Mutating a nanobody against a Bacillales family 2 glycosyl transferase

The target is a family 2 glycosyl transferase from Bacillales, or possibly one domain of it. The site combines exposed strands with neighbouring loops and helices, and the binder is a nanobody (VHH) of 125 residues.

Target sequence: MLPKVSIIIPFYNDPYVDQAIVSALYQTYPNVEIIVVDDGSTKHQDVIAPYRSRIIYLGKANGGTGSALNYGIKMATGKYVA

Starting nanobody: QVQLVESGGGVVQTGDSLMLSCTVSGHTSSIKTMGWFRQTPRKQREFVAAINTIDDETIYGNSVKGRFTVSRDNAKNMVYLRMNSLKPEDTAVYFCAVANVKISGIVRELLFDYWGQGTQVTVSS

Structure prediction before any mutation:
């Protein structure tokens, strides 16, 4: 059995966050969960819409990239986190 | 520091409607998602429905989509679940839950911070 890997993607007003999501979805490792942590974005949330059914999206108040990563790690269920 | 109390459960017949209510009290200013889960014996809790407090975006589990409606009353700090066209498969303990973050996409029980004690819904043939 392959252990689960959690991929944490912090997001704050990045119009290219979909590229990070697509990169994670194209991993050849089969057992992944993708967690997008929106650090209080005010724009570009719409670029995530095509991928919503394949990710966990968490929106929080802006606290910086470190706080977004920490929150994603807290919510991860994988044995390994990337 | 947050308390949730479900009400409205009971025994109904196949095809009936029922509305569940959840009163949310305590330190509620940080709550961004309110939702409903359900559990039968020996099964994991199943996501039913959720509503985000900022934009009222709703999310439904596949087994209830089109039949159940989640809504809320901000002034009363209440969240509701209107259940229509009930089936025996809907028999479960229904739990209210809230989270301090907006949740969308895949919804899991571990994402929620506070839970109610549950209310039983039984749907007879």
């Amino acid at each position: 059995m392959l252990p689960k890997v959690s991929i944490i993607i912090p997001f704050y007003n990045d119009p290219y966050v979909d590229q990070a999501i697509v990169s994670a979805l194209y991993q050849t490792y089969p057992n992944v969960e993708i967690i997008v942590v929106d650090d209080g974005s005010t724009k570009h949330q719409d670029v995530i819409a095509p991928y919503r059914s394949r990710i966990i999206y968490l929106g929080k108040a802006n606290g910086g990239t470190g706080s977004a990563l920490n929150y994603g790690i807290k919510m991860a269920t994988g044995k390994y986190v990337a | 520091q947050v308390q949730l109390v479900e009400s409205g459960g009971g025994v109904v017949q196949t095809g009936d409607s029922l509305m569940l209510s959840c009163t949310v009290s305590g330190h509620t200013s940080s709550i961004k998602t309110m939702g409903w889960f359900r559990q039968t014996p020996r099964k994991q809790r199943e996501f039913v429905a959720a509503i985000n407090t900022i934009d009222d975006e709703t999310i439904y589990g596949n087994s209830v989509k089109g039949r159940f409606t989640v809504s809320r009353d901000n002034a009363k700090n209440m969240v509701y679940l209107r259940m229509n066209s009930l089936k025996p498969e809907d028999t479960a303990v229904y739990f209210c839950a809230v989270a301090n973050v907006k949740i969308s996409g895949i919804v899991r029980e571990l994402l929620f911070d506070y839970w109610g004690q549950g209310t039983q819904v039984t749907v007879s043939s």

Numbering runs sequentially along each chain, without an antibody scheme. Every structure here is modelled, and every effect on binding is a computational judgement of the predicted interface, not a measurement.

The nanobody's CDR3 lies along the target stretch from I55 to G59, pairing with it through backbone hydrogen bonds, while CDR2 reaches target R52. All mutations are in the nanobody, and in CDR3 unless stated. Each candidate is compared with the parent sequence, meaning the best design so far.

Candidate 1 is G105->A + L111->Q. G105 only grazes target R52 and I55, while L111 rests against target I56, L58 and M75. Computed binding goes down sharply, and the model cannot place the nanobody reliably. A polar amide probably suits that hydrophobic patch poorly, though losing glycine's backbone freedom could also matter.

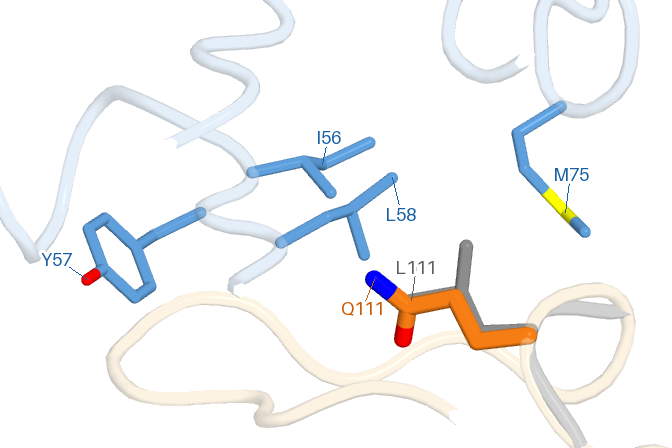
L111->Q laid onto the parent's pose by target I56, L58 and M75, with the old side chain gray, the new one orange and target residues blue. Each close-up shows one of several predicted models, with close polar atoms joined by dashes; the discussion ignores those that don't recur across predictions.

Candidate 2 is K102->Y + I106->V. K102 lies against target Y57 and G59, and I106 covers target S53 through I56; their backbones bond to G59 and I55 respectively. The pair is predicted to be damaging, and the pose becomes uncertain. Valine may cover the loop less well, but its effect cannot be separated from the tyrosine's.

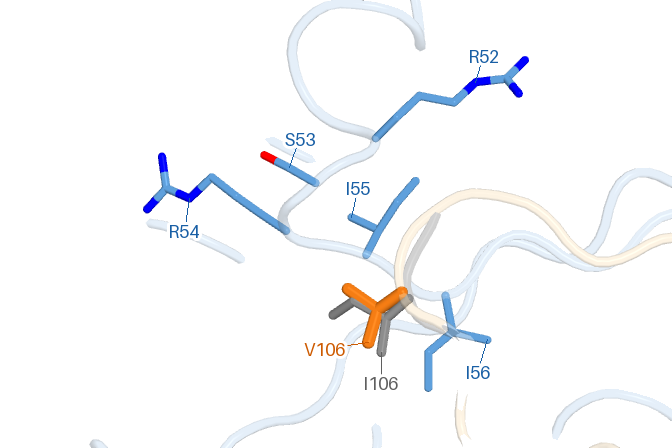
I106->V beside target R52 through I56.

Candidate 3 is I106->V + R108->K. I106 sits over the target's S53 to I56 stretch, and R108 forms a salt bridge with target E33, hydrogen bonds to T77 and touches I56, close to the like-charged K4. This comes out far behind in the prediction, with no dependable pose. Lysine keeps the charge but may be unable to span E33 and T77 as arginine's branched tip does.

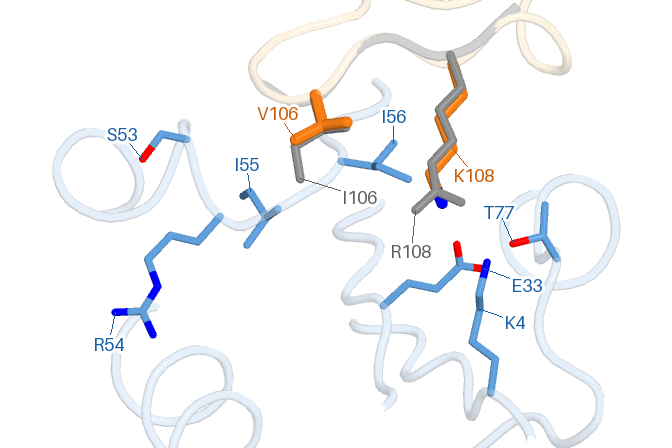
I106->V + R108->K laid onto the parent's pose near target K4, E33, I55, I56 and T77.

Candidate 4 is G105->N + R108->N. The glycine has little target contact, whereas the arginine links target E33 and T77. The predicted damage is large, and no convincing complex forms. Short, neutral asparagine cannot make the salt bridge, a plausible cause, although the glycine is replaced too.

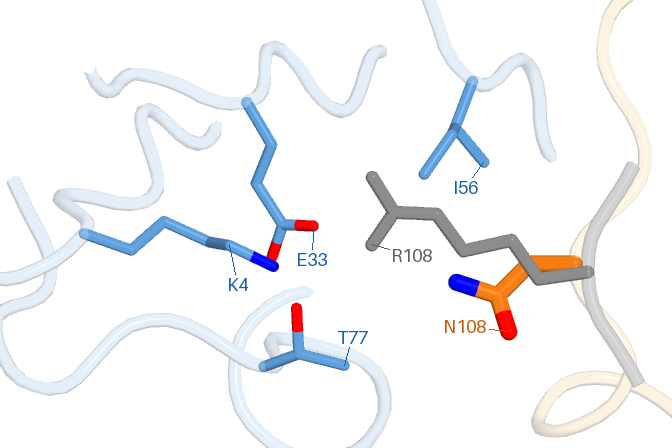
R108->N laid onto the parent's pose near target K4, E33, I56 and T77.

Candidate 5 is I103->V + G105->A. I103 just brushes target Y57 and L58, as G105 does R52 and I55. Computed binding drops steeply and the placement is unreliable. Such light contacts do not explain the result; these residues may instead help shape CDR3.

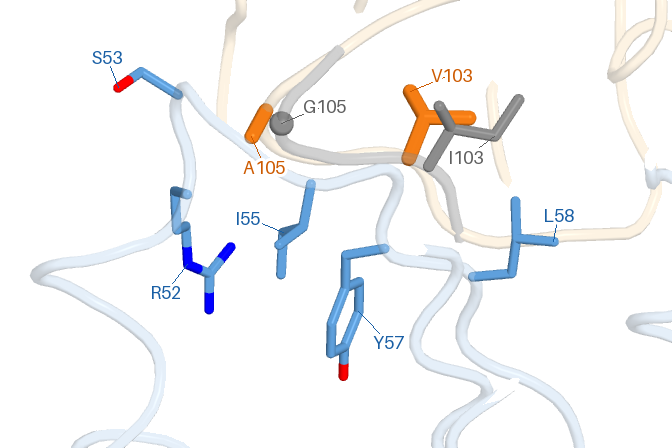
I103->V + G105->A laid onto the parent's pose along target R52, I55, Y57 and L58.

Candidate 6 is E57->D + V101->A. E57, in CDR2, forms a salt bridge with target R52, and V101 touches target Y71. The pair is predicted to be advantageous and becomes the parent sequence. Nanobody D57 keeps the salt bridge and A101 still meets Y71. Shorter side chains may let the nanobody settle more comfortably, but the contacts reveal no clear cause.

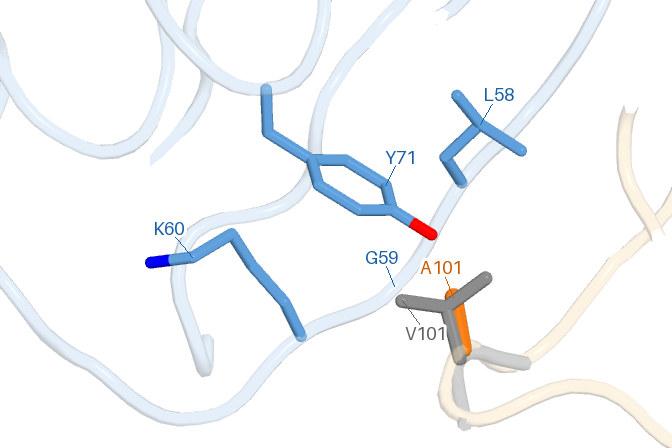
V101->A near target L58, G59, K60 and Y71.

Candidate 7 is K102->Y + I106->G. The original residues bond through their backbones to target G59 and I55, and lie against Y57 and the S53 to I56 stretch. The candidate falls far behind in the prediction and lacks a trustworthy pose. Glycine removes the whole side chain at 106, which likely costs hydrophobic contact and loosens the loop.

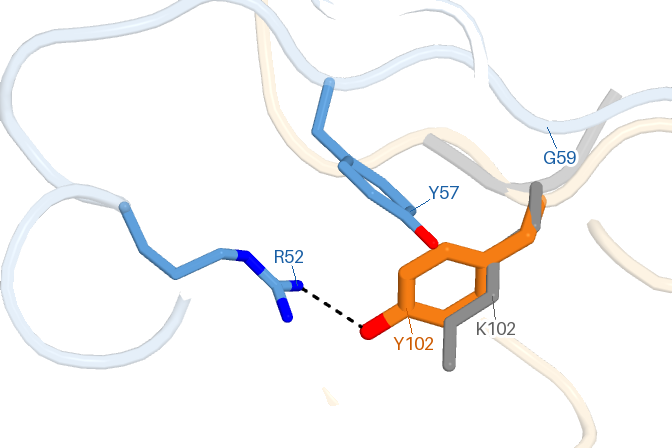
K102->Y beside target R52, Y57 and G59.

Candidate 8 is A101->L + S104->R. A101 contacts target Y71, while S104 hydrogen bonds to target R52 and both touches Y57 and pairs with its backbone. Computed binding goes down a long way, leaving the pose unresolved. Leucine may crowd position 101, but the arginine's share is unknown.

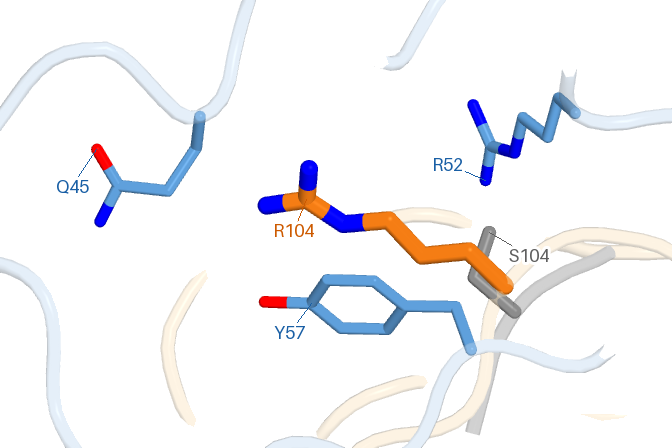
S104->R laid onto the parent's pose near target Q45, R52 and Y57.

Candidate 9 is I59->P + A101->Y. I59, in CDR2, skims target R52, and A101 sits by target Y71. The combination is predicted to be severely damaging. Y101 reaches target L58 and M75 as well as Y71, while nanobody P59 makes no lasting contact. Extra contact is no guarantee of improvement: proline may distort the CDR2 backbone, or the ring may displace CDR3.

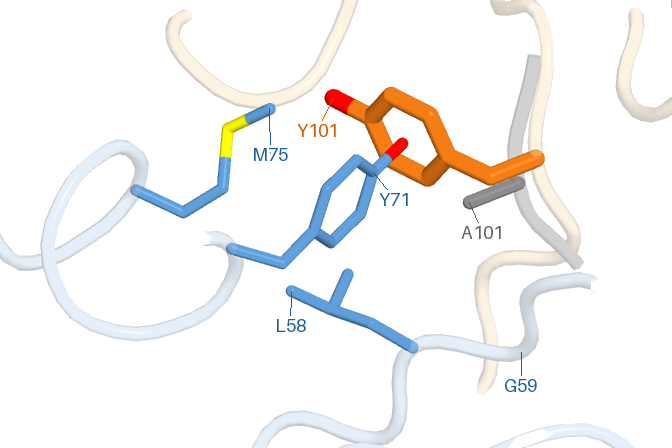
A101->Y among target L58, G59, Y71 and M75.

Candidate 10 is S104->K alone. The serine hydrogen bonds to target R52 and lies along Y57. This comes out far behind in the prediction, with no reliable placement. In this parent sequence, trading a small hydroxyl for a positive charge near R52 may be costly, but without a pose that remains a guess.

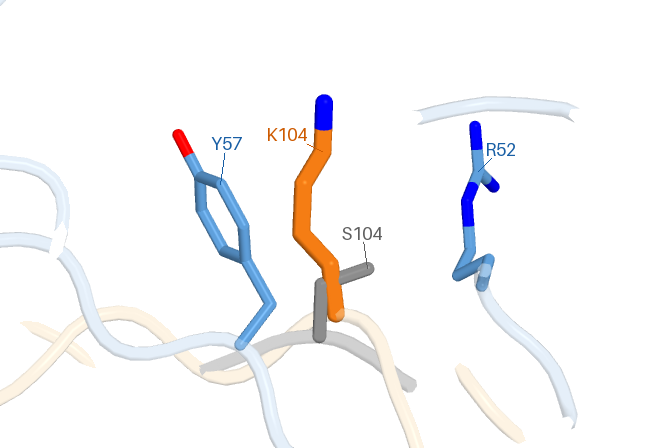
S104->K beside target R52 and Y57.

Candidate 11 is K102->S. The lysine contacts target Y57 and G59 and bonds to the G59 backbone. Computed binding goes down. S102 keeps only the backbone bond; elsewhere, nanobody D57 loses its salt bridge with target R52, and S104 loses its packing against target Y57. Those knock-on losses suggest a shifted interface and may matter more than the local ones.

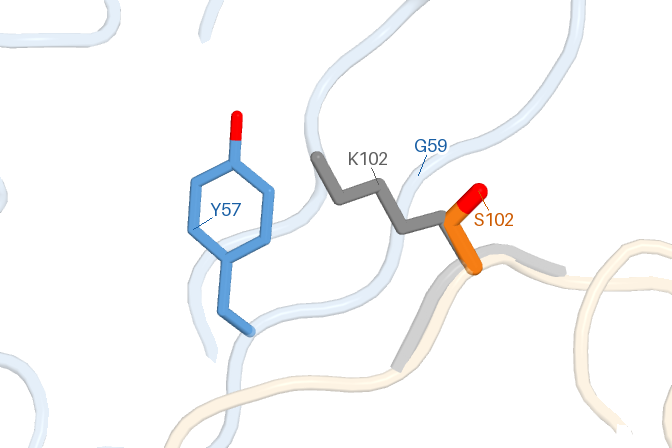
K102->S next to target Y57 and G59.

Candidate 12 is A101->R + R108->G. A101 touches target Y71, and R108 engages target E33, I56 and T77. The prediction puts it far behind and finds no settled complex. Glycine cannot replace the salt bridge or side-chain hydrogen bond, and arginine may be too large at 101.

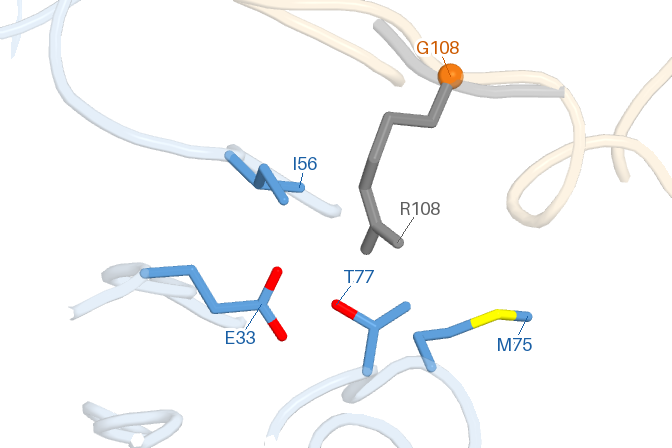
R108->G laid onto the parent's pose near target E33, I56, M75 and T77.

Candidate 13 is I103->G + L110->R. Both original residues make marginal contact, I103 with target Y57 and L58, and L110 with target M75 and T77. The pair is predicted to be very damaging, and the pose is uncertain. Lost contacts hardly account for this, so a floppier CDR3 or an awkward charge near target K74 may be responsible.

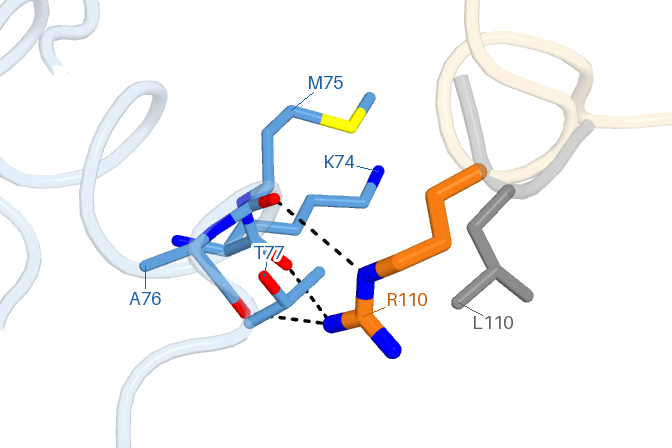
L110->R near target K74, M75, A76 and T77.

Candidate 14 is S104->F, replacing the serine that bonds to target R52 and Y57. It is predicted to be tolerated, with binding about unchanged, and the parent sequence stays. F104 lies against target A49, R52 and Y57 and has a backbone hydrogen bond to R52, while A101 picks up target L58. The backbone pairing with Y57 is gone, which may offset the new packing.

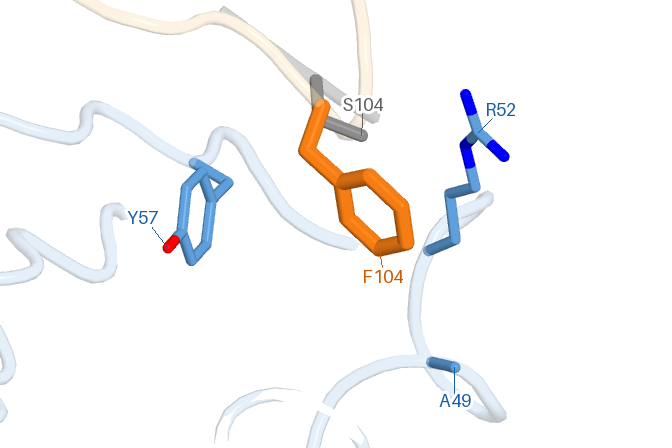
S104->F among target A49, R52 and Y57.

Candidate 15 is D57->N + A101->F. Nanobody D57 pairs with the charge of target R52, and A101 meets target Y71. Computed binding falls heavily, with no credible pose. Neutral asparagine forfeits the salt bridge and phenylalanine adds bulk at 101; either could be the cause.

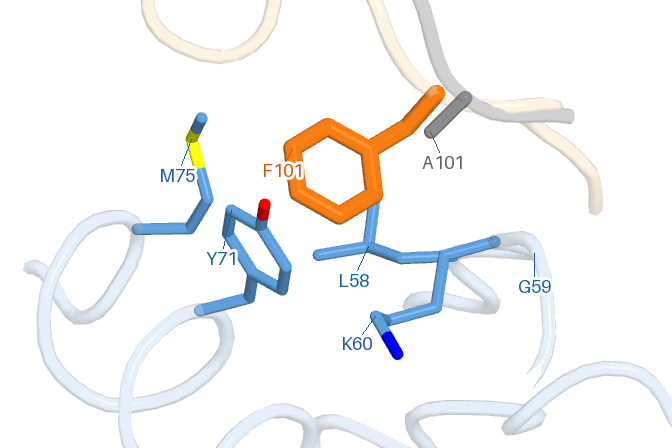
A101->F near target L58, G59, Y71 and M75.

Candidate 16 is L111->F. The leucine occupies the patch formed by target I56, L58 and M75. This comes out ahead in the prediction and becomes the parent sequence. F111 keeps the same partners and L110 now rests against M75, although A101 loses target Y71 and K102 no longer packs against target G59. The broader ring probably fills this hydrophobic patch better.

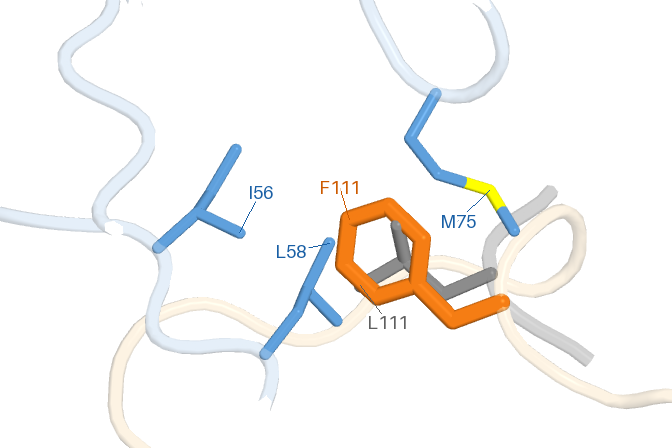
L111->F against target I56, L58 and M75.

Candidate 17 is S104->D + I106->R. S104 bonds to target R52 and Y57, while I106 contacts target I55 and I56. The pair is predicted to be damaging. D104 gains a salt bridge with R52 and keeps its Y57 contacts, but R106 retains only the backbone bond to I55. The lost hydrophobic contact likely outweighs the new charge pair.

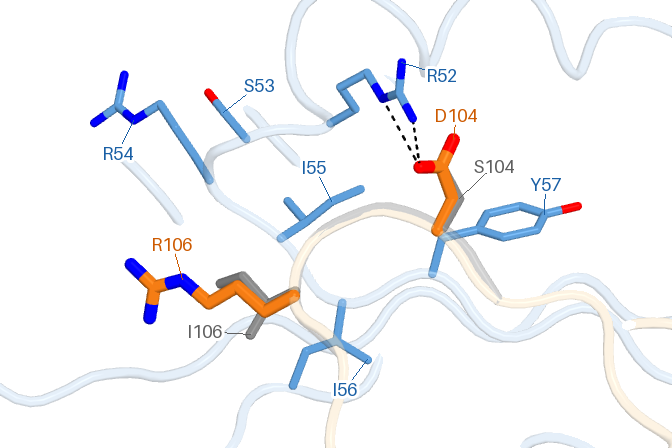
S104->D + I106->R along target R52 through Y57.

Candidate 18 is K102->Q + S104->K. K102 touches target Y57 and bonds to the G59 backbone, and S104 engages target R52 and Y57. Computed binding goes up, so both mutations are kept. Q102 retains only the G59 bond, while K104 lies against Y57 and makes backbone hydrogen bonds to it and R52. I106 regains target S53, and nanobody T58 loses a backbone hydrogen bond to R52. S104->K alone was strongly unfavorable in candidate 10, so context matters: removing the neighbouring lysine may make room for its charge, or F111 may steady the loop.

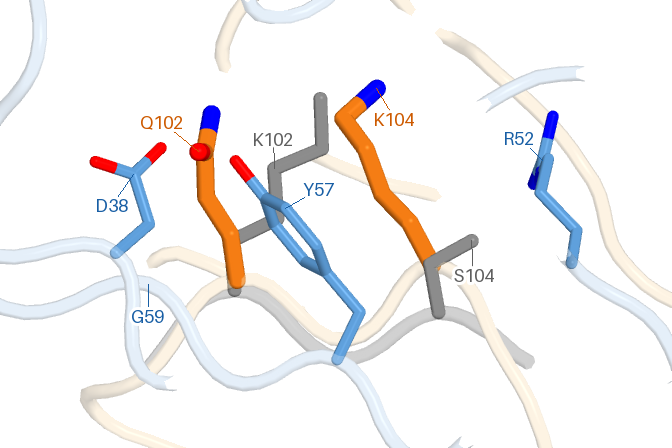
K102->Q + S104->K near target D38, R52, Y57 and G59.

Candidate 18 is the best design overall, carrying E57->D + V101->A + K102->Q + S104->K + L111->F. It comes out far ahead of the start in the prediction, and its modelled interface is confident.

Final nanobody: QVQLVESGGGVVQTGDSLMLSCTVSGHTSSIKTMGWFRQTPRKQREFVAAINTIDDDTIYGNSVKGRFTVSRDNAKNMVYLRMNSLKPEDTAVYFCAVANAQIKGIVRELFFDYWGQGTQVTVSS

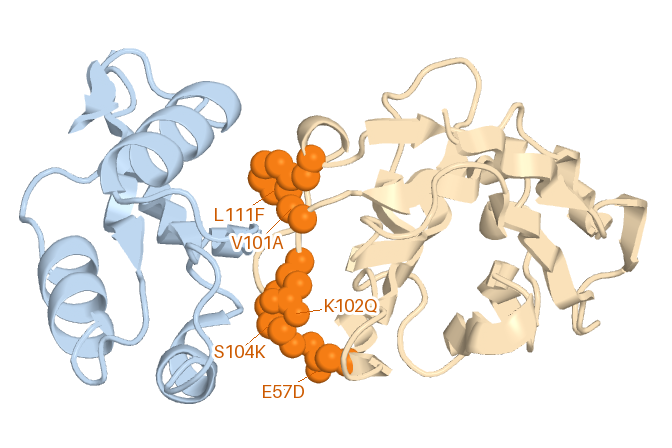
The final complex, with the target pale blue, the nanobody pale orange and side chains that differ from the start as orange spheres.

The predictions favor a CDR3 that pairs its backbone with target G59, Y57 and I55 through nanobody positions 102, 104 and 106. Around that, they favor isoleucine at 106 over the target loop, and phenylalanine at 111 against target I56, L58 and M75, with L110 alongside. They also favor an acid at nanobody 57 facing target R52, and arginine at 108 reaching target E33 and T77. Position 104 can take serine, phenylalanine or lysine, but lysine is favored only in the design that also has Q102 and F111.

The predictions argue against bulk at 101, serine or tyrosine at 102, polar residues at 106 or 111, and proline at nanobody 59. They also discourage replacing R108 or the lightly contacting I103 and G105. Apart from serine at 102, these warnings come from paired mutations, so they mark risks without assigning individual blame.